Side-chain replacements in a nanobody against a bacterial PF04002 family protein

The target is a PF04002 family protein from bacteria: MFMVLYLDNQHRLLESETLFAGSVNHVQVHSREVVKSALRFNAAAVVLAHNHPSGDPEPSQCDRNITGRLKEALELVDVKTLDHLVVGRDGIVSFAERGWL

The starting nanobody, numbered sequentially along its chain: EVQLVESGGGLVQPGGSLTLSCAASGFTDDLDIMAWYRQAPGKKRELVAGIIVGVPPFYMDSVKGRFTISRDNAKNSVYLQMNSLRAEDTAVYYCARKLIGQTYDDEGALSWGQGTLVTVSS

A model of the two together, with the target as the first chain:
């Protein structure tokens, strides 16, 4: 499961949306839909969240690539990607904490 | 600056119930994750349940259907309702808080409470 949390300027939740549970090969298609939703909800920022079925919260290179693509697309419409959280059985990893955003 | 205080642990028989509470004190208007972790003797600390605004609560598989995490934002408190307890649930339970969007140059990744012991024994 991969989700987007759409936030206002005060970082209050406006809406949440499930993007997909599937192949990383679909990442470019989903960027357009995330931008459309961000504009529809009048979001100022987003948080990305997903889980790893393996239980290991360490982000994959695919996770990093998807995050970068979404961040770039959202920046064009002045929407900040605040964080990306990977939830696993052994813990939670934050992209912001790792300095990747 | 933020302090987390757990309570509600104790000795309980298998099949019993306990409610753990975690009160956060100090300043916070920031978006965060609140979570419960546990560590049994000789095992790694493991995530039990977590709660983020706007996301369904998440649980480790072995506790799904038995444990329920909830949050009262007005009281800055998080609760873990533990039902149908089993011997393997015996552990020290820790409340944890993670600020969303903070880099490692700010505060540490997680703030932890001191833990509360839950012992499930006949």
């Amino acid at each position: 499961m991969f989700m987007v949390l759409y936030l206002d300027n005060q970082h209050r939740l406006l809406e949440s949306e499930t993007l997909f549970a599937g192949s990383v090969n679909h990442v470019q298609v989903h960027s357009r839909e995330v931008v459309k939703s961000a504009l529809r909800f009048n979001a100022a920022a987003v948080v990305l969240a997903h889980n790893h079925p393996s239980g290991d919260p360490e982000p994959s290179q695919c996770d990093r690539n998807i995050t970068g693509r979404l961040k770039e697309a959202l920046e064009l419409v002045d929407v900040k990607t605040l964080d990306h959280l990977v939830v696993g059985r052994d813990g939670i990893v934050s992209f912001a904490e790792r300095g990747w955003l | 600056e933020v302090q987390l205080v757990e309570s509600g642990g104790g000795l309980v028989q298998p099949g019993g119930s306990l409610t753990l509470s975690c009160a956060a004190s100090g300043f916070t208007d920031d978006l965060d994750i609140m979570a419960w972790y546990r560590q049994a003797p000789g095992k790694k600390r493991e995530l039990v349940a977590g709660i983020i605004v706007g996301v369904p609560p998440f649980y480790m598989d072995s506790v799904k259907g038995r444990f329920t995490i909830s949050r009262d934002n007005a009281k800055n408190s998080v609760y873990l309702q533990m039902n149908s307890l089993r011997a393997e649930d015996t552990a020290v339970y820790y409340c944890a808080r993670k600020l969303i969007g903070q880099t490692y140059d700010d505060e540490g990744a997680l703030s932890w409470g001191q833990g509360t012991l839950v012992t499930v024994s006949s």

All structures and outcomes here are computed predictions, with no laboratory measurement behind them.

1. Consider F58V, in the nanobody's CDR2. Does it raise, lower or preserve predicted binding? It lowers it. F58 rests against target V87 and I92, and the mutant cannot be placed reliably. Valine is probably too short to cover this hydrophobic pair. The starting design remains the baseline.

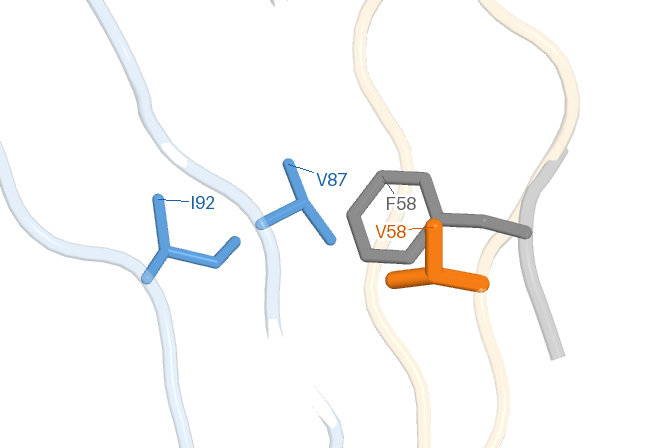
F58V beside target V87 and I92, with the old side chain gray, the new one orange and target residues blue. Dashes in these pictures mark polar contacts in a single prediction; the discussion ignores those that don't recur across predictions.

2. Does the CDR3 mutant A109K lose predicted affinity? Yes, it does. A109 grazes target E97, and with lysine no dependable complex emerges. Opposite charges might seem a good match, but binder K98 already pairs with E97, and a second lysine may crowd it.

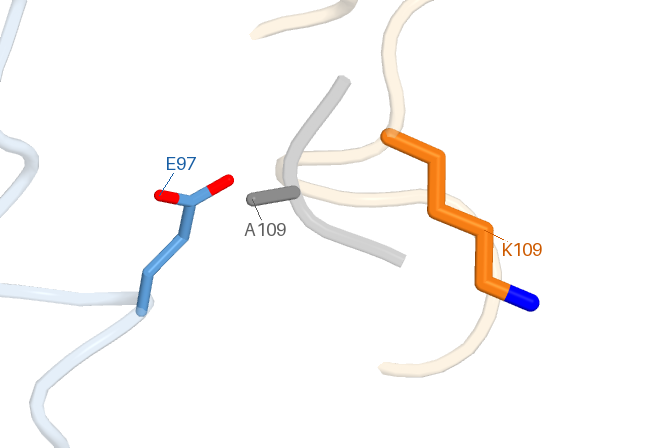
A109K beside target E97.

3. Tighter or looser predicted binding after Y104H in CDR3? Neither, really. Y104 shares a backbone-to-backbone hydrogen bond with target E97, while histidine only brushes target A96 and E97. Neither that bond nor the tyrosine ring seems essential, and the baseline stays.

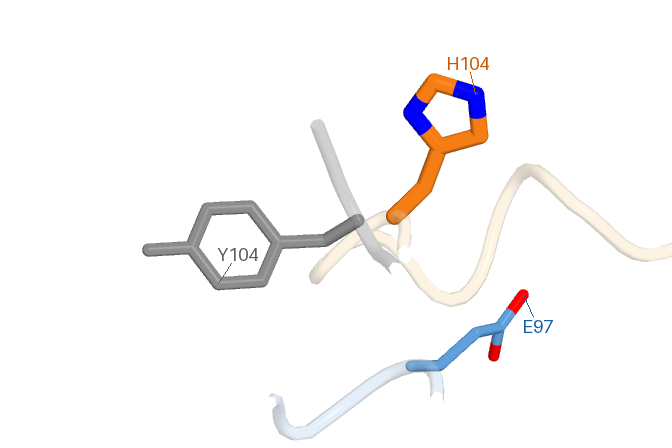
Y104H beside target E97.

4. Consider V53F+I100D. What happens to predicted binding? It falls. In CDR2, V53 touches target L13, while I100 in CDR3 lies against target V47, D83 and L85. The mutant has no trustworthy placement. Aspartate plausibly suits neither the hydrophobic residues nor the neighboring acid, but the bulky phenylalanine could also contribute.

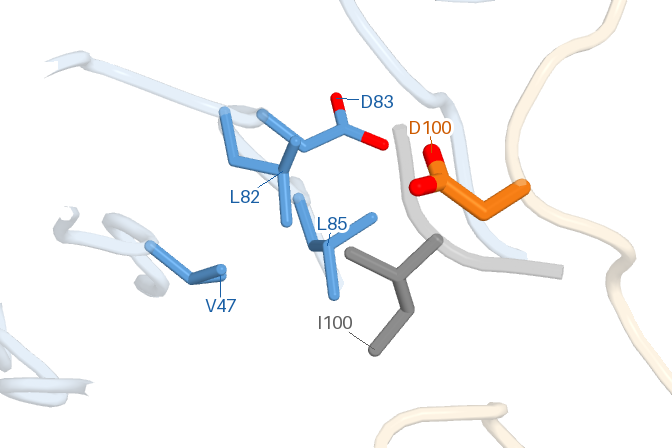
I100D overlaid on the earlier design's pose, with target V47, L82, D83 and L85.

5. Does the CDR1 mutant D29Y lose modelled affinity? No, it gains. D29 has no consistent partner, whereas tyrosine leans on target H11, and binder K98 adds a contact with target I92. Either the ring or the removal of a negative charge may help. D29Y joins the baseline.

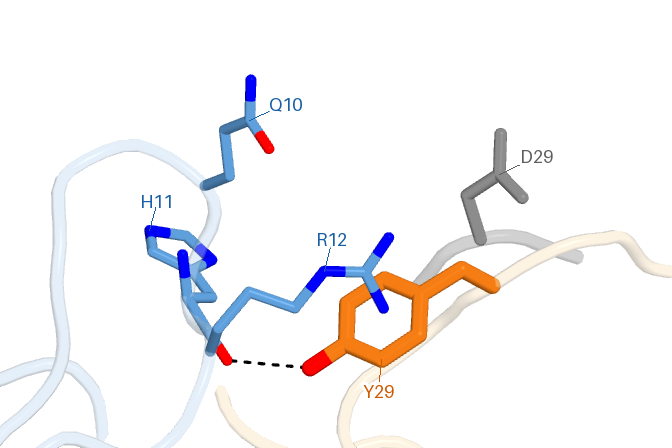
D29Y near target Q10, H11 and R12.

6. Is binding predicted to be tighter or looser after K98P in CDR3? Much looser. K98 lies along target I92 and forms a salt bridge with target E97, and the mutant finds no convincing position. Proline removes both reach and charge, and may also distort the base of the loop.

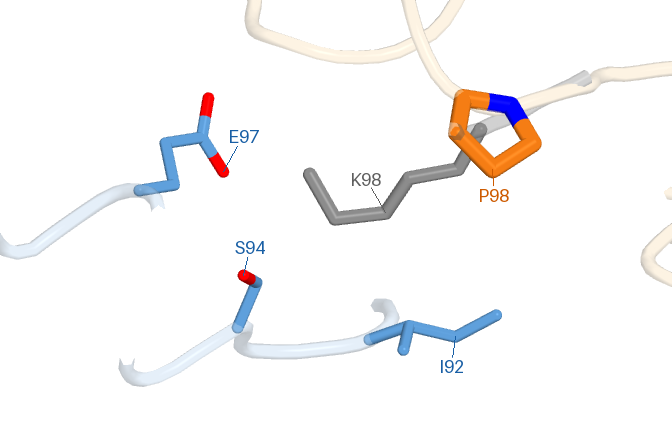
K98P overlaid on the earlier design's pose, with target I92, S94 and E97.

7. Consider L31N in CDR1. Does predicted binding rise, fall or hold? It falls sharply. L31 lightly touches target L7, H11, V47 and L82, and with asparagine the complex becomes uncertain. This mostly hydrophobic patch probably accommodates leucine better than a polar amide, however faint each contact looks.

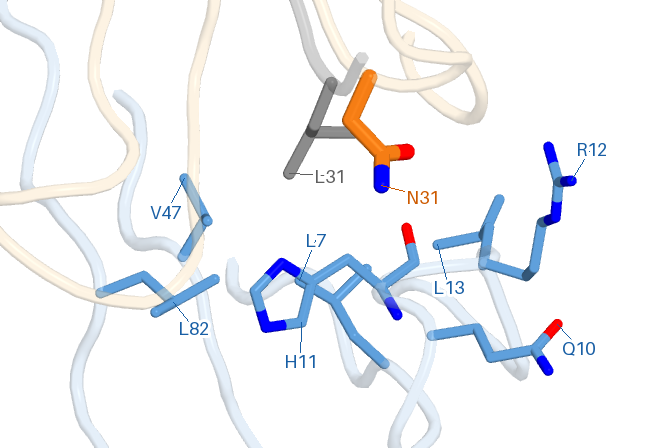
L31N overlaid on the earlier design's pose, near target L7, H11, V47 and L82.

8. Does the CDR2 mutant P56I lose computed affinity? No, it gains a great deal. Proline contacts target M3, while isoleucine reaches both M3 and L13. Binder V55 shifts from target L5 to L13, and binder G54 loses its backbone hydrogen bond to target S16. Freed from proline, the loop may fit this hydrophobic surface better. P56I is carried forward.

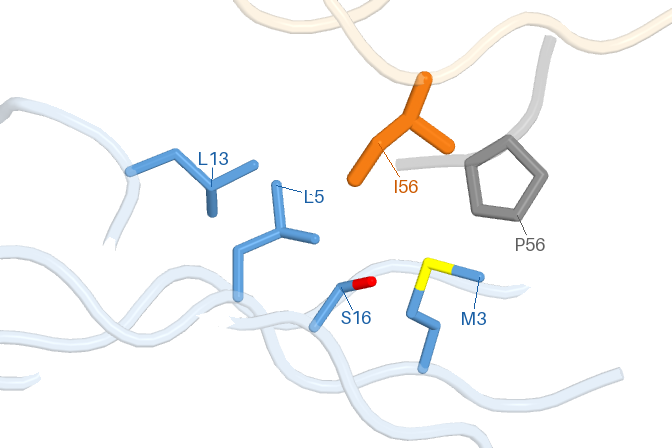
P56I with the old binder overlaid on the new pose, near target M3, L5, L13 and S16.

9. Tighter or looser modelled binding after I56V? About the same. Valine contacts target L5 instead of M3 and L13. Binder T103 gains a hydrogen bond to the backbone of target A96, while binder I100 leaves target V47 and D83. A smaller branched hydrophobe seems adequate, but the baseline keeps I56.

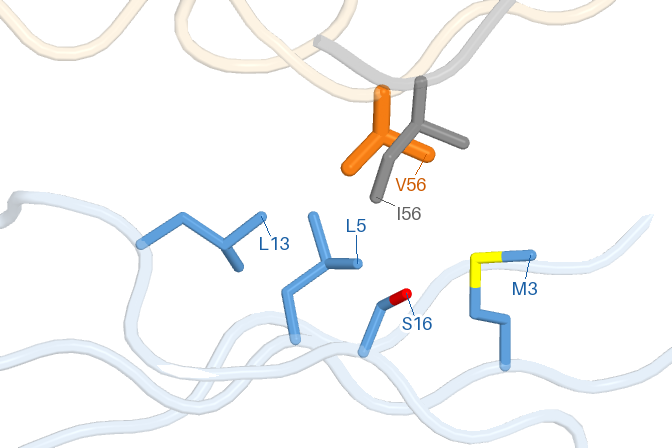
I56V among target M3, L5, L13 and S16.

10. Consider I33V+A109N. Does the pair raise, lower or preserve predicted binding? It raises it. In CDR1, V33 keeps target I92 but gives up L85, while N109 in CDR3 meets target E97 more fully than alanine does. Binder framework residues E46, L47 and M60 also settle against target R89. Neither replacement is tested alone, so the credit cannot be divided. Both enter the baseline.

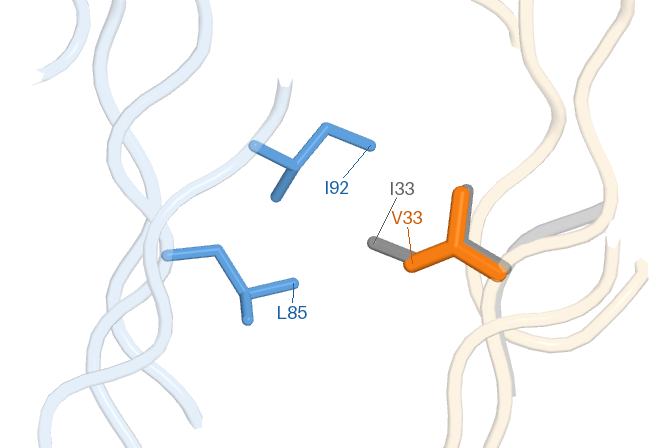
I33V beside target L85 and I92.

11. Does the I52L+G101A mutant lose predicted affinity? No, affinity is preserved. In CDR2, I52 skims target L5, A49 and L85, whereas leucine sits firmly on L5. In CDR3, A101 keeps the backbone hydrogen bond to target D83 and adds contact with L82. Losses elsewhere may offset this, as binder M60 leaves target R89 and binder I100 leaves target D83. Neither replacement is kept.

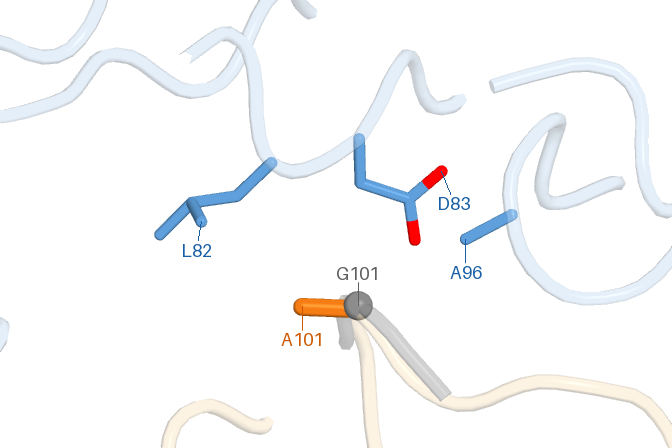
G101A near target L82, D83 and A96.

12. Tighter or looser computed binding after L31H? Looser. Histidine still rests on target H11 and even adds a hydrogen bond to it, but binder I100 loses target V47. As with asparagine, polarity seems costly beside this hydrophobic patch, and the new bond apparently does not repay it.

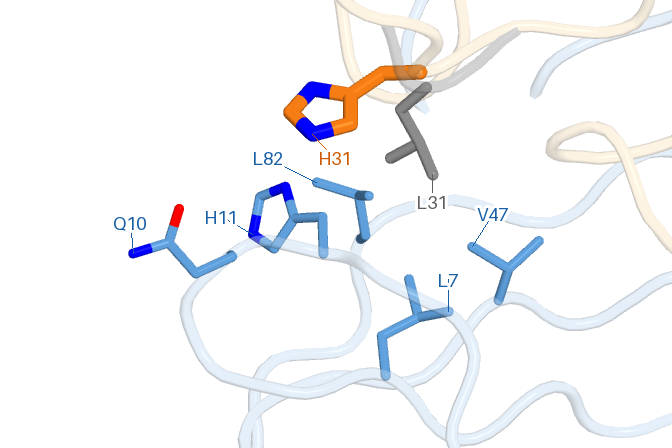
L31H near target L7, H11, V47 and L82.

13. Consider I56H. Which way does predicted binding move? Down. Histidine keeps target M3 and trades L13 for L5. Some contacts appear elsewhere, but binder E46, L47 and M60 all stop pressing on target R89. A polar ring may fit less well than isoleucine or valine and shift the whole nanobody.

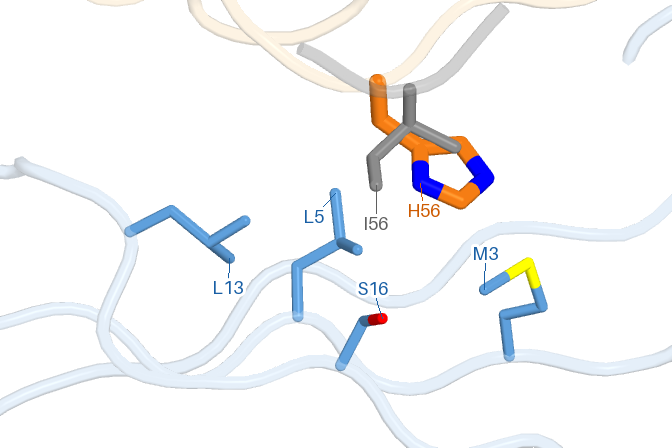
I56H among target M3, L5, L13 and S16.

14. Does the Y29H mutant lose modelled affinity? No, it holds level. In this baseline Y29 only grazes target H11, and histidine has no lasting contact. Binder E46 gains a salt bridge with target R89. The earlier benefit at position 29 may therefore owe more to removing aspartate than to tyrosine itself. Y29 stays.

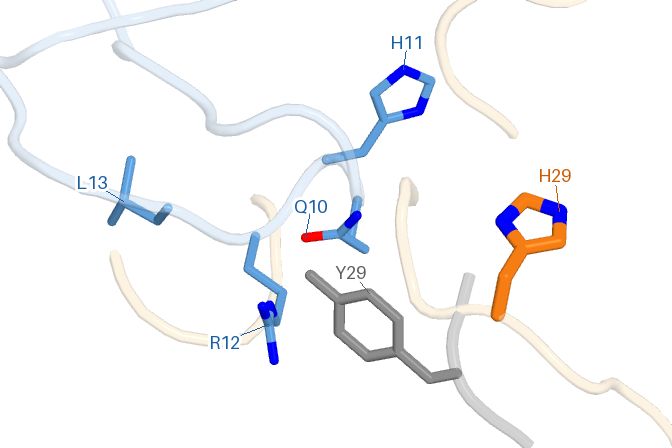
Y29H near target Q10, H11, R12 and L13.

15. Tighter or looser predicted binding after I100T+Y104R? Looser. Threonine retains target L85 but loses V47 and D83, and binder I56 slips off target L13. Arginine, like the tyrosine it replaces, only brushes target E97. Reduced hydrophobic coverage at position 100 is a plausible cause, though the pair does not isolate it.

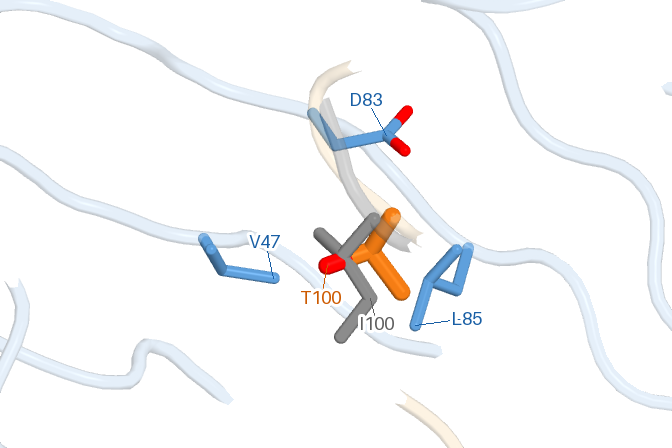
I100T beside target V47, D83 and L85.

16. Consider V55A in CDR2. Does it raise, lower or preserve computed binding? It preserves it. Alanine still reaches target L13, so valine's extra bulk seems dispensable. Binder L31 and I56 pick up target L82 and L5 respectively, while binder M60 loses target R89. The baseline is unchanged.

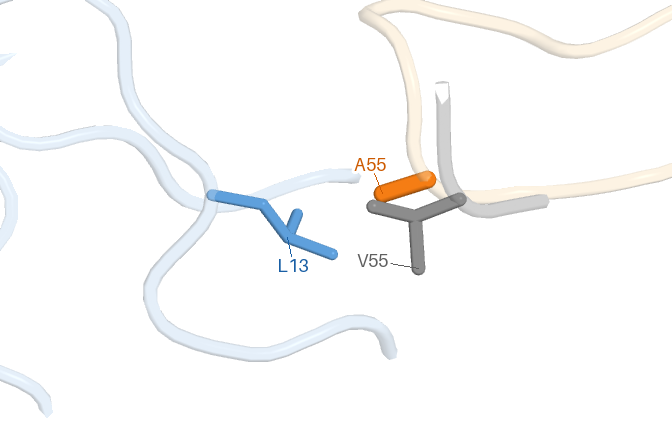
V55A beside target L13.

17. Does the L31T+N109K mutant lose predicted affinity? Yes, by a wide margin. Threonine maintains contact with target H11, but lysine only skims target E97, and binder L47 no longer nestles against target R89 and I92. A polar residue at 31 and lysine at 109 each fare poorly in earlier mutants, so both may contribute.

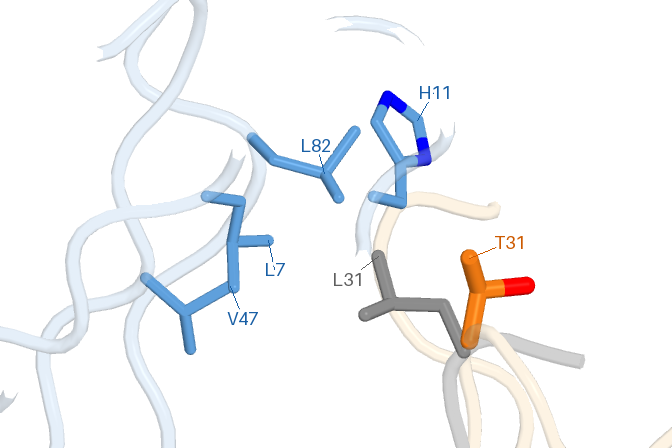
L31T near target L7, H11, V47 and L82.

18. Tighter or looser modelled binding after I100V? Neither, really. Valine covers target V47, D83 and L85 just as isoleucine does. Similarly sized threonine does not in its double mutant, which suggests that hydrophobic character matters more than length here. The baseline keeps I100.

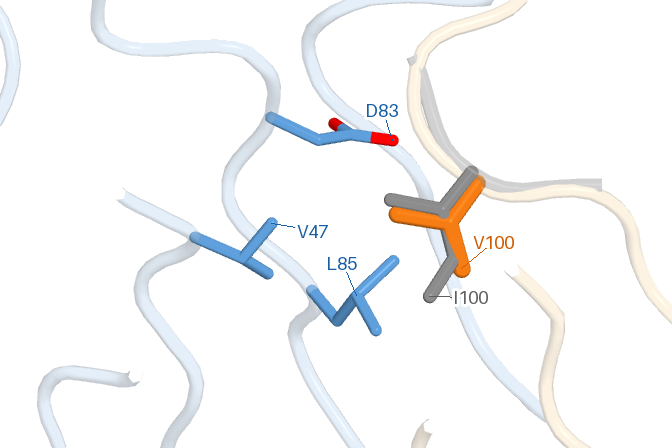
I100V beside target V47, D83 and L85.

The best design overall is mutant 10, which carries D29Y+I33V+P56I+A109N and is predicted to bind far better than the start: EVQLVESGGGLVQPGGSLTLSCAASGFTYDLDVMAWYRQAPGKKRELVAGIIVGVIPFYMDSVKGRFTISRDNAKNSVYLQMNSLRAEDTAVYYCARKLIGQTYDDEGNLSWGQGTLVTVSS

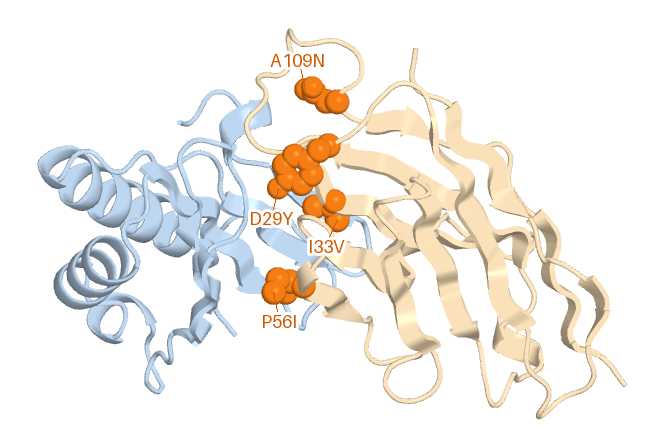
The final complex, with the target pale blue, the binder pale orange and side chains that differ from the start as orange spheres.

Against this target, the predictions favor hydrophobic side chains from all three binder loops. They prefer leucine at 31 near target H11, isoleucine or valine at 56 on the target's M3, L5 and L13 surface, and phenylalanine over valine at 58 against target V87. Isoleucine or valine at 100 covers target V47, D83 and L85.

Polar contacts surround these patches. Target E97 pairs with binder K98, bonds to the backbone of binder Q102 and touches binder N109, which is favored together with V33. The backbone of binder G101 bonds to target D83. In the framework, K44 forms a salt bridge with target D90, and E46, L47 and M60 meet target R89, though no replacement tests these positions.

Binder position 29 does as well with histidine as with tyrosine, 55 accepts alanine and 104 accepts histidine. The predictions argue against aspartate at 29, polar residues at 31, proline or histidine at 56, proline at 98 and lysine at 109. Polar residues at 100 also look unfavorable, although that evidence comes only from paired replacements.